Researcher: The target is a bacterial protein containing a DUF3883 domain, and the binder is a nanobody, numbered sequentially along its chain.

Target: MSEWSTRSLSIEARNQSLGEAGEQFVLNFERARPIHAGRDALAEHIEQVSATVGPSAGFDIRSFEASGADRVIEVKTNKYGKNTPFFVSPNELRFSRDNAAHYFLYQIFRFRSGPRVFALQGHLAESCVLAPSAFVARPF

Starting nanobody: EVKLVESGGGLVQPGGSLRLSCAASGSVSSLLSVGWYRQTPGKQRDLVADIQKTGTISYGDSVKGRFTISRDNTKNTVYLQMNSLKPEDTAVYYCYGETRSLSEYWGQGTQVTVSS

In silico complex, binder last:
């Protein structure tokens, strides 16, 4: 590997947050999926929506099923095992309910030592144990 | 690791019917999706039918209305009922599945030939 290529990789790794790196991993993974081989139009439209639209989009990556239907992906990244809890906002939870037919959550775990994926499909309340972690309070 | 084994292919006359089966080595209900593709020589594999864990079903345009995909979780098997078969349906039919680790697994394929 050339010195320039090594420098570029090192700079990029230093500047990325764990979440951004996880999203980049998923973006590359989806573009390279074998089921999309020879379907350049689908691969070309795979988009990191969190970067182009921002957090208001409700998910991170737009990908596709073989049929051409949307696969909308939320990415959660950690350095630990598959069973590591992750945080879900009320907006993310509602989005998974309202878009259950197309919604996926990809948990990328052991990110630094050999990233692996565990995927959940559909409304998150149907596949997760949810525990409240914060409340908004108003006086009477 | 998932193993998928197809059966039920064969020779049938135009207008006839066949039922393909795909037996999975693991729980078919734990797969994110499972379904069927077909391939003719020299062409890429085309989607025939797909059923997702959520129950969502998709069909390829050329088979919609004639083919029905179903799943029997107690037998750990996915079925493709093919009705009103045409010579254009002649192909090798592959079962496939996508796991929660996003791995894609394929069966060895079963030949369907529609010929008078």
């Amino acid at each position: 590997m050339s010195e320039w290529s090594t420098r570029s990789l090192s700079i990029e790794a230093r500047n990325q947050s764990l979440g951004e790196a996880g999203e980049q991993f998923v973006l590359n993974f989806e573009r390279a999926r074998p089921i999309h081989a020879g379907r350049d139009a689908l691969a070309e439209h795979i988009e990191q929506v969190s970067a182009t639209v921002g957090p208001s989009a409700g998910f991170d990556i737009r990908s596709f099923e073989a049929s051409g239907a949307d696969r909308v992906i939320e990415v959660k990244t950690n350095k630990y095992g598959k069973n590591t809890p992750f945080f879900v906002s009320p907006n993310e939870l509602r989005f998974s309910r309202d878009n259950a037919a197309h919604y996926f959550l990809y948990q990328i775990f052991r990110f630094r030592s050999g990233p692996r994926v565990f995927a959940l499909q559909g409304h998150l309340a149907e596949s997760c144990v949810l525990a409240p972690s914060a409340f908004v309070a108003r006086p009477f | 690791e998932v193993k998928l084994v197809e059966s039920g292919g064969g020779l049938v006359q135009p207008g006839g019917s066949l039922r393909l089966s795909c037996a999975a080595s693991g729980s078919v209900s734990s797969l994110l999706s499972v379904g069927w593709y077909r391939q003719t020589p020299g062409k890429q594999r085309d989607l025939v039918a797909d059923i997702q864990k959520t129950g969502t079903i998709s069909y390829g345009d050329s088979v919609k209305g004639r083919f029905t995909i179903s799943r029997d979780n107690t037998k750990n098997t996915v079925y493709l009922q093919m009705n009103s078969l045409k010579p254009e349906d002649t192909a090798v039919y592959y079962c496939y599945g996508e796991t929660r680790s996003l791995s894609e697994y394929w069966g060895q394929g079963t030949q369907v030939t529609v010929s008078s």

What is the site like?

Modeller: It spans a helix bearing Phe29 and Arg33, a loop at Ala66 and Ser67, and a strand from Val117 to Gln121. All structures and outcomes here are computer predictions, not measurements.

Researcher: In CDR2, Gln52 hydrogen-bonds to the target's Glu65 and Gln121, while Thr56 grazes its Ala101. Do Gln52Ser and Thr56Lys together push affinity up or down?

Modeller: Sharply down, in the prediction, with no reliable placement for the binder. Serine may fall short of glutamine's partners, but either edit could be responsible.

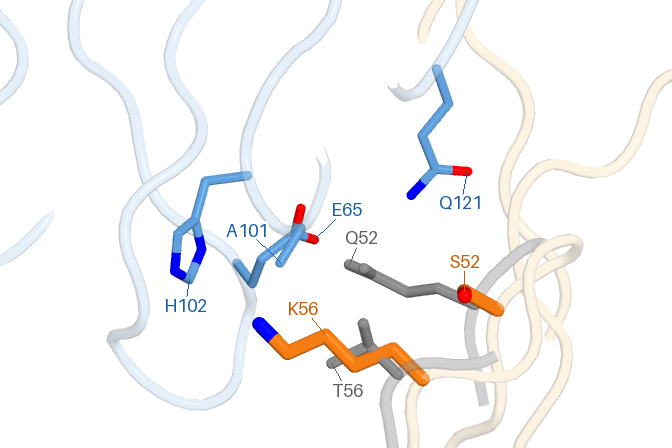
Gln52Ser and Thr56Lys overlaid on the earlier pose near target Glu65, Ala101 and Gln121, with old side chains gray, new ones orange and target residues blue. The close-ups each come from a single predicted structure, whose polar contacts are dashed; a bond that most other predictions lack is treated as absent in the text.

Researcher: CDR3's Leu102 nestles among the target's Phe29, Tyr106, Val117 and Ala119. How would Leu102Tyr fare?

Modeller: Likely far worse, with no credible complex. That hydrophobic pocket probably cannot take a bulky ring with a polar tip.

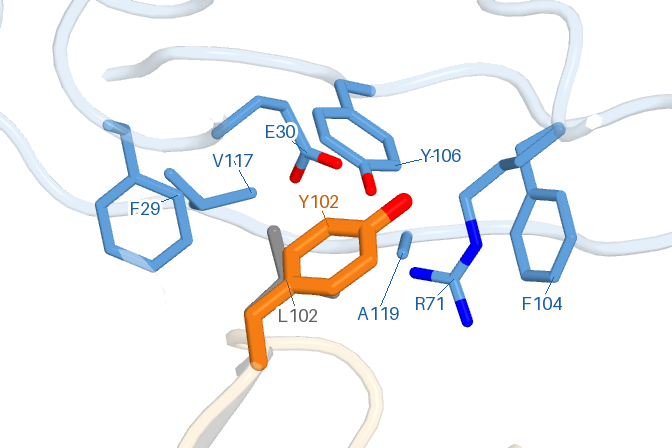
Leu102Tyr overlaid on the earlier pose, with target Phe29, Tyr106, Val117 and Ala119.

Researcher: Also in CDR3, Tyr96 touches target Ile35, and Arg100 lies against target Phe118, pairing backbones with Ala119. What do Tyr96Ile and Arg100Leu do?

Modeller: They greatly reduce predicted affinity and leave the pose uncertain. Both remove polar groups, but I cannot separate their effects.

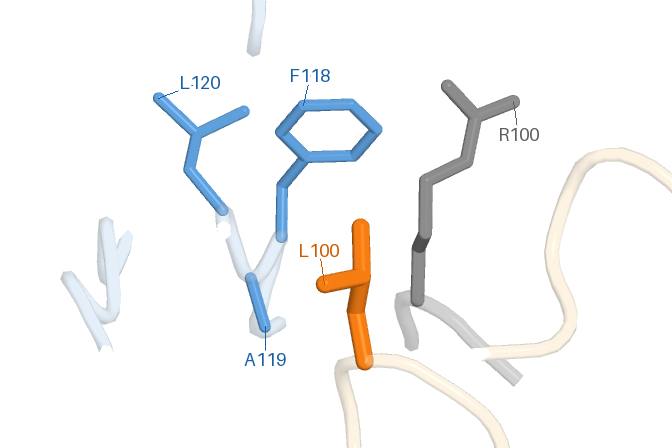
Arg100Leu overlaid on the earlier pose, beside target Phe118 and Ala119.

Researcher: CDR3's Glu104 forms a salt bridge with target Arg33, touches Ile35 and hydrogen-bonds to its backbone. Which way does Glu104Tyr move affinity?

Modeller: Up, by prediction, and this becomes the working design. Tyrosine hydrogen-bonds to Arg33 and lies across Arg33, Pro34 and Ile35. Covering more of the helix apparently outweighs losing the charge pair.

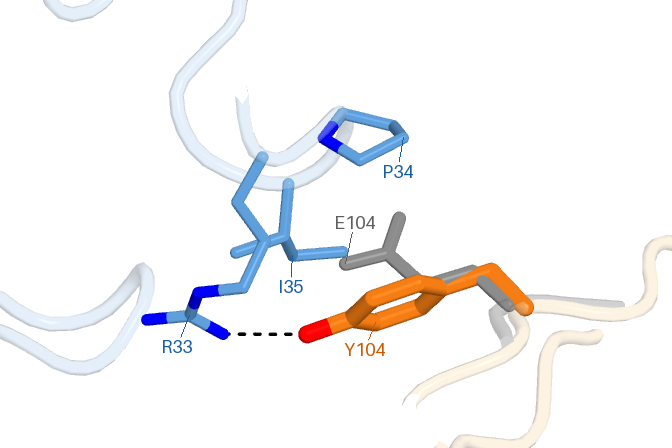
Glu104Tyr with target Arg33, Pro34 and Ile35.

Researcher: CDR2's Ser58 just brushes target Ser67, and Arg100 still meets Phe118 and Ala119. How would Ser58Asn with Arg100Gln compare?

Modeller: Likely better, so both join the working design. Asn58 settles against Ser67, and the binder's Gln52 against Gln121. Gln100 keeps arginine's contacts and adds a hydrogen bond to Ala119's backbone. Either edit could supply the gain.

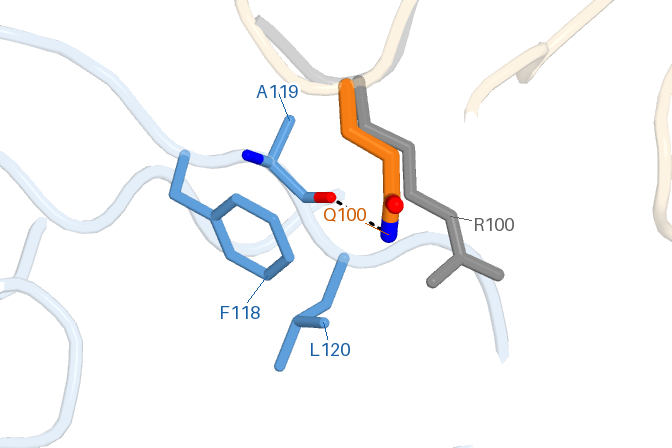
Arg100Gln beside target Phe118 and Ala119.

Researcher: In CDR1, Leu32 rests on the target's Phe104. What does Leu32Gln do to affinity?

Modeller: It lowers it, in the model. Glutamine keeps that contact and hydrogen-bonds to target Ala119's backbone, and the binder's Lys53 gains a backbone bond to Gln121. The binder's Tyr104 loses Ile35, however, which may offset the extra bonds.

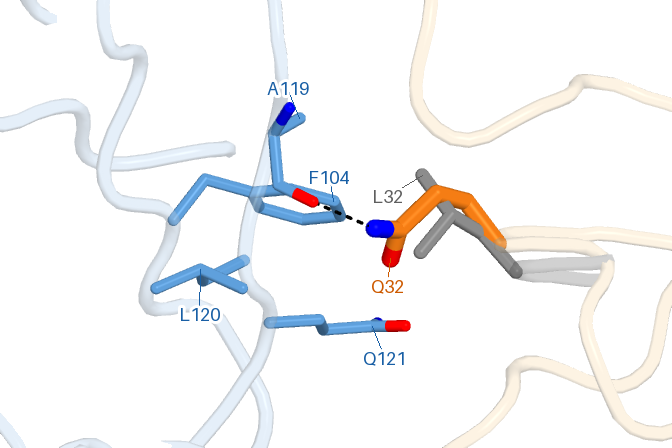
Leu32Gln with target Phe104, Ala119 and Gln121.

Researcher: Leu102 fills its pocket, while Tyr104 bonds to target Arg33 and touches Ile35. Is affinity higher or lower with Leu102Tyr plus Tyr104Ile?

Modeller: Much lower, as predicted, without a trustworthy pose. Leu102Tyr does that by itself, so this says little about isoleucine.

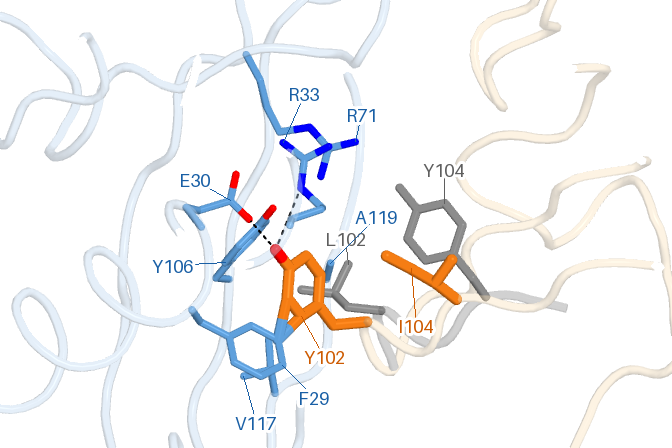
Leu102Tyr and Tyr104Ile with target Phe29, Arg33, Tyr106 and Val117.

Researcher: CDR2's Thr54 touches target Gln121, and Gln100 meets Phe118 and bonds to Ala119. How would a variant with Thr54Ser and Gln100Tyr fare?

Modeller: Likely far worse. Ser54 gains hydrogen bonds to Gln121, but Tyr100 keeps only the Phe118 contact and backbone pairing, and Tyr104 loses Ile35. The missing extra bond to Ala119 may contribute, though neither edit is isolated.

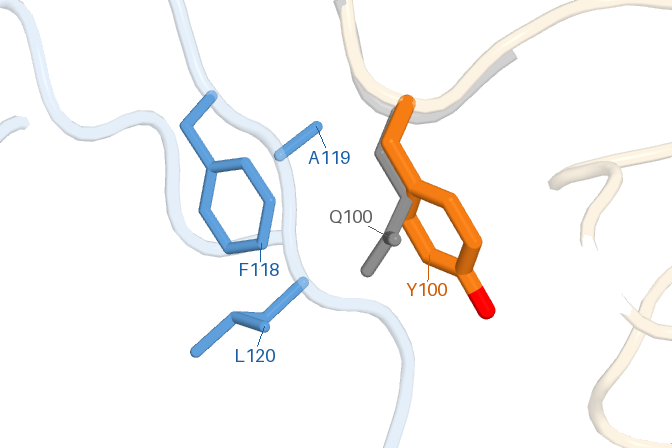
Gln100Tyr beside target Phe118 and Ala119.

Researcher: Starting from those same Gln100 contacts, what does Gln100Glu alone do?

Modeller: It reduces predicted affinity. The Phe118 contact and backbone pairing survive, but the extra bond to Ala119 goes. Glutamine's amide can donate a hydrogen to a backbone carbonyl and glutamate cannot, which plausibly explains the drop.

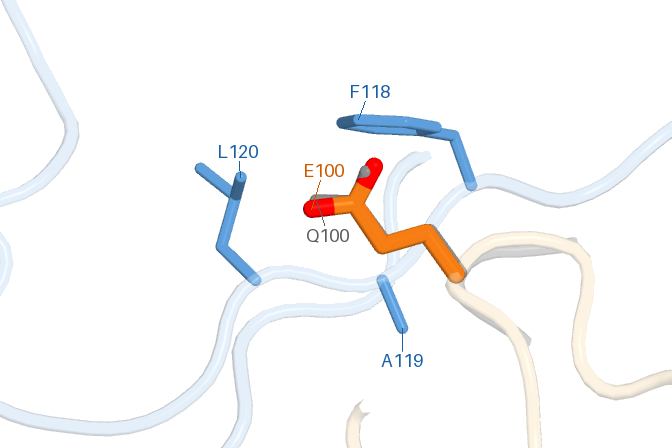
Gln100Glu beside target Phe118 and Ala119.

Researcher: The working design still has Leu32 against target Phe104. Does Leu32Asp send affinity up or down?

Modeller: Up, the model says, and it is carried forward. Asp32 only grazes target Ala119, and the binder shifts. Its framework Tyr37 now meets Ala66 and Ser67 and hydrogen-bonds to Ser67's backbone. Meanwhile Leu47 leaves Ala66, and Gln52 loses its Glu65 bond and its packing against Gln121. The benefit seems to come from the new seating more than any aspartate contact.

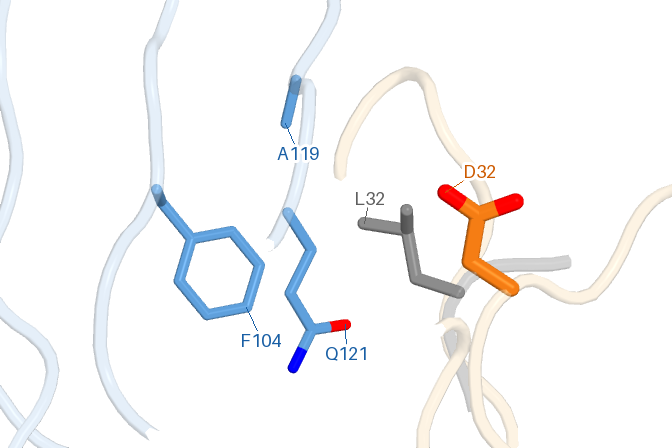
Leu32Asp with target Phe104, Ala119 and Gln121.

Researcher: Tyr96 now leans on target Ala66. How would Tyr96Arg compare?

Modeller: Likely far worse, with no dependable placement. Arginine may miss the ring's flat contact, and it brings positive charge near target Arg33.

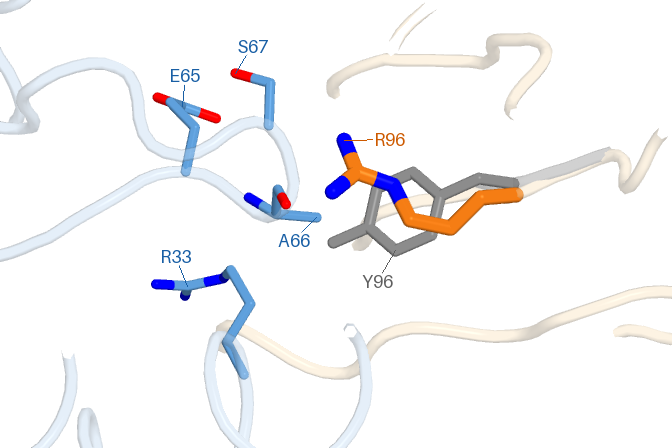
Tyr96Arg overlaid on the earlier pose, near target Arg33, Glu65 and Ala66.

Researcher: Leu102 remains among the target's Phe29, Tyr106, Val117 and Ala119. What does Leu102Ile do?

Modeller: It leaves predicted affinity about level, so leucine stays. Isoleucine reaches the same residues, suggesting the pocket accepts either shape at this size. Contacts gained elsewhere, with target Ala37, Gly38 and Phe118, bring no clear advantage.

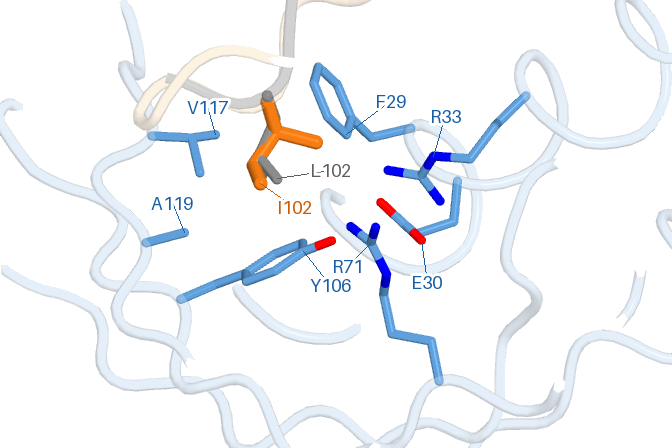
Leu102Ile with target Phe29, Tyr106, Val117 and Ala119.

Researcher: Asp32 skims target Ala119, and Gln52 hydrogen-bonds to Gln121. Which way do Asp32Leu and Gln52Ser take affinity?

Modeller: Down, in the prediction. Leu32 meets target Phe104 and Ala119, Ser52 keeps the Gln121 bond, and some earlier contacts return. But Tyr37 loses its hold on Ala66 and Ser67. That fits a reversal of the aspartate's benefit, though serine may share responsibility.

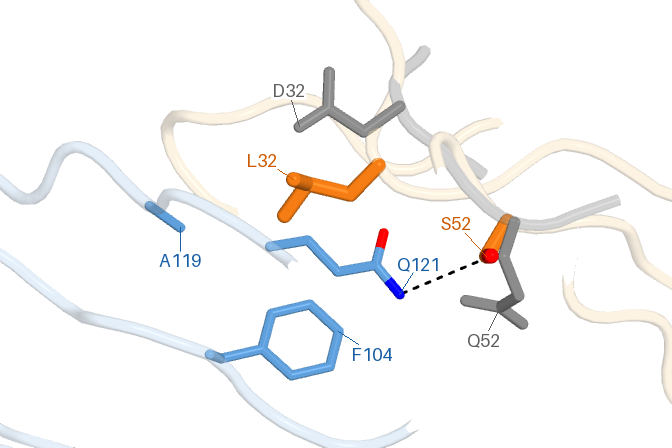
Asp32Leu and Gln52Ser with target Phe104, Ala119 and Gln121.

Researcher: CDR3's Glu98 forms salt bridges with target Arg33 and Arg71, close to the like-charged Glu65. How would Glu98Gln fare?

Modeller: Likely far worse, and the pose becomes unreliable. Glutamine is similar in size but neutral, so the salt bridges appear to matter much more than any repulsion from Glu65.

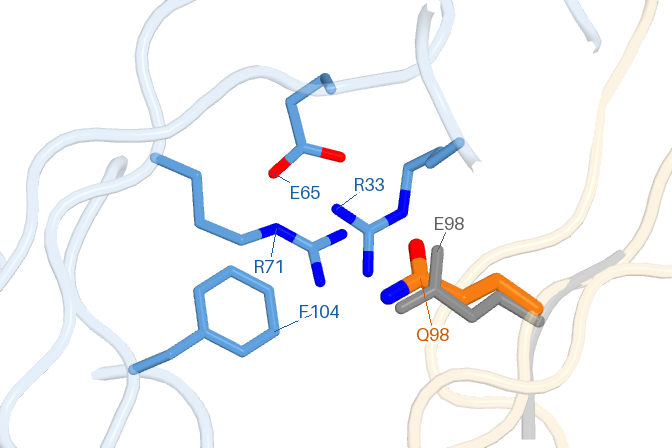
Glu98Gln overlaid on the earlier pose, with target Arg33, Glu65 and Arg71.

Researcher: Tyr96 touches target Ala66, while Tyr104 now covers target Ala32, Arg33 and His36, hydrogen-bonding to the histidine. What do Tyr96Asn and Tyr104Ile do?

Modeller: They cut predicted affinity steeply, leaving no convincing complex. Losing both rings probably strips away contact surface, though their shares are unknown.

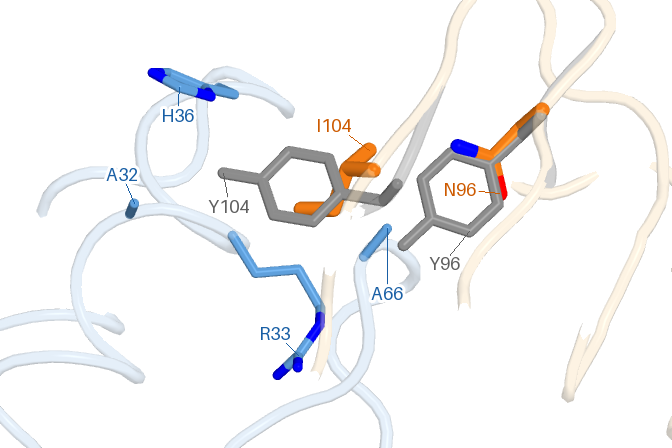
Tyr96Asn and Tyr104Ile overlaid on the earlier pose, with target Ala32, Arg33, His36 and Ala66.

Researcher: CDR3's Ser101 lightly touches target Val117 and Phe118, next to Leu102 in its pocket. Do Ser101Thr and Leu102Ala raise or lower affinity?

Modeller: They are predicted to lower it greatly, with no settled pose. Alanine would leave the pocket largely empty, although threonine could also contribute.

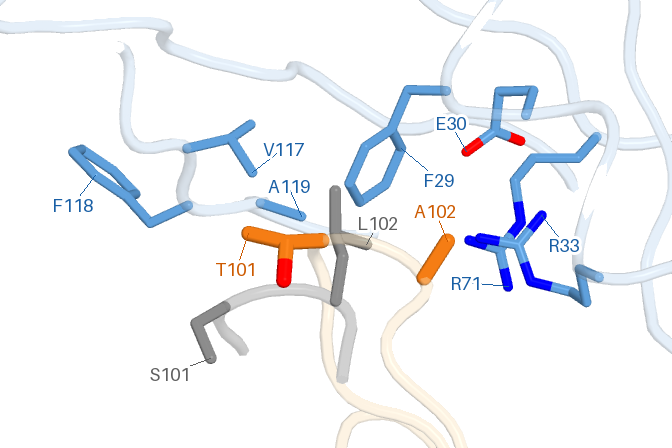
Ser101Thr and Leu102Ala overlaid on the earlier pose, with target Phe29, Val117, Phe118 and Ala119.

Researcher: Glu98 still bridges target Arg33 and Arg71 near Glu65. How would Glu98Arg compare?

Modeller: Likely far worse, and the binder cannot be placed with confidence. Arginine might pair with Glu65, but it would face two positive charges. Like the glutamine result, this suggests the position needs an acid.

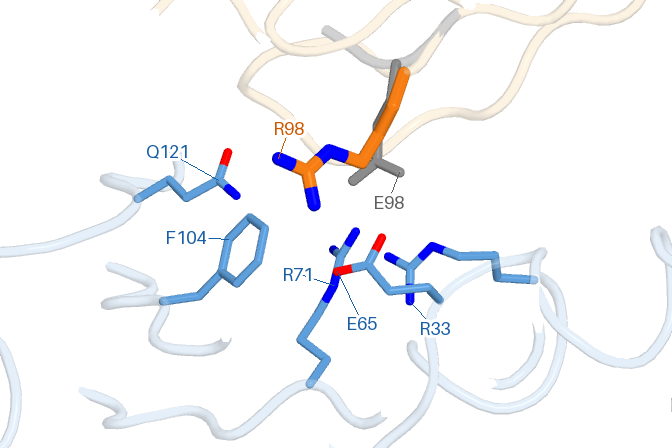
Glu98Arg overlaid on the earlier pose, with target Arg33, Glu65 and Arg71.

Researcher: Gln52 retains its hydrogen bond to target Gln121. What does Gln52Ala do?

Modeller: It sharply reduces predicted affinity, and no reliable pose emerges. Alanine's side chain cannot hydrogen-bond, so that link to Gln121 probably helps seat the binder.

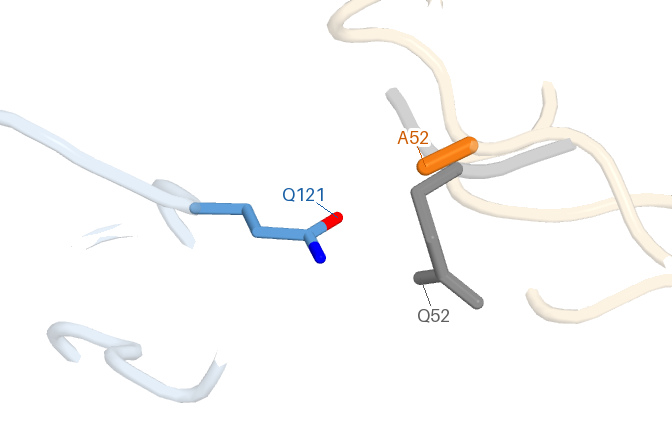
Gln52Ala overlaid on the earlier pose, beside target Gln121.

Researcher: Which design comes out best overall?

Modeller: The one carrying Leu32Asp, Ser58Asn, Arg100Gln and Glu104Tyr. It is predicted to bind far better than the start, with moderate confidence in the interface.

Final nanobody: EVKLVESGGGLVQPGGSLRLSCAASGSVSSLDSVGWYRQTPGKQRDLVADIQKTGTINYGDSVKGRFTISRDNTKNTVYLQMNSLKPEDTAVYYCYGETQSLSYYWGQGTQVTVSS

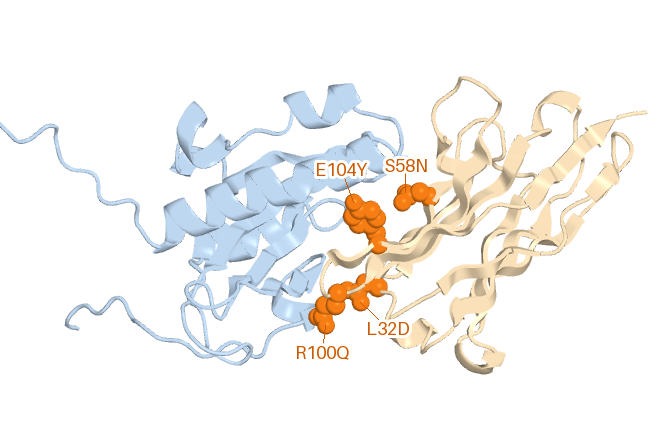
The final complex, with the target pale blue, the binder pale orange and side chains that differ from the start as orange spheres.

Researcher: What does this target want from a binder?

Modeller: The predictions favor a CDR3 with glutamate at 98 between the target's Arg33 and Arg71, and leucine or isoleucine at 102 in the hydrophobic pocket. They favor tyrosine at 104 along the helix, tyrosine at 96 against Ala66, and glutamine at 100 bonding to Ala119's backbone.

Outside CDR3, they favor glutamine at 52 bonding to target Gln121, and aspartate at 32, apparently for a pose that brings the binder's Tyr37 onto Ala66 and Ser67. The framework adds support, including a salt bridge from Asp46 to target Arg39, though no edit probes it.

They argue against removing or reversing the charge at 98, overfilling or probably underfilling the pocket at 102, arginine at 96, glutamate at 100, glutamine at 32 and alanine at 52. Extra hydrogen bonds alone do not assure better predicted binding.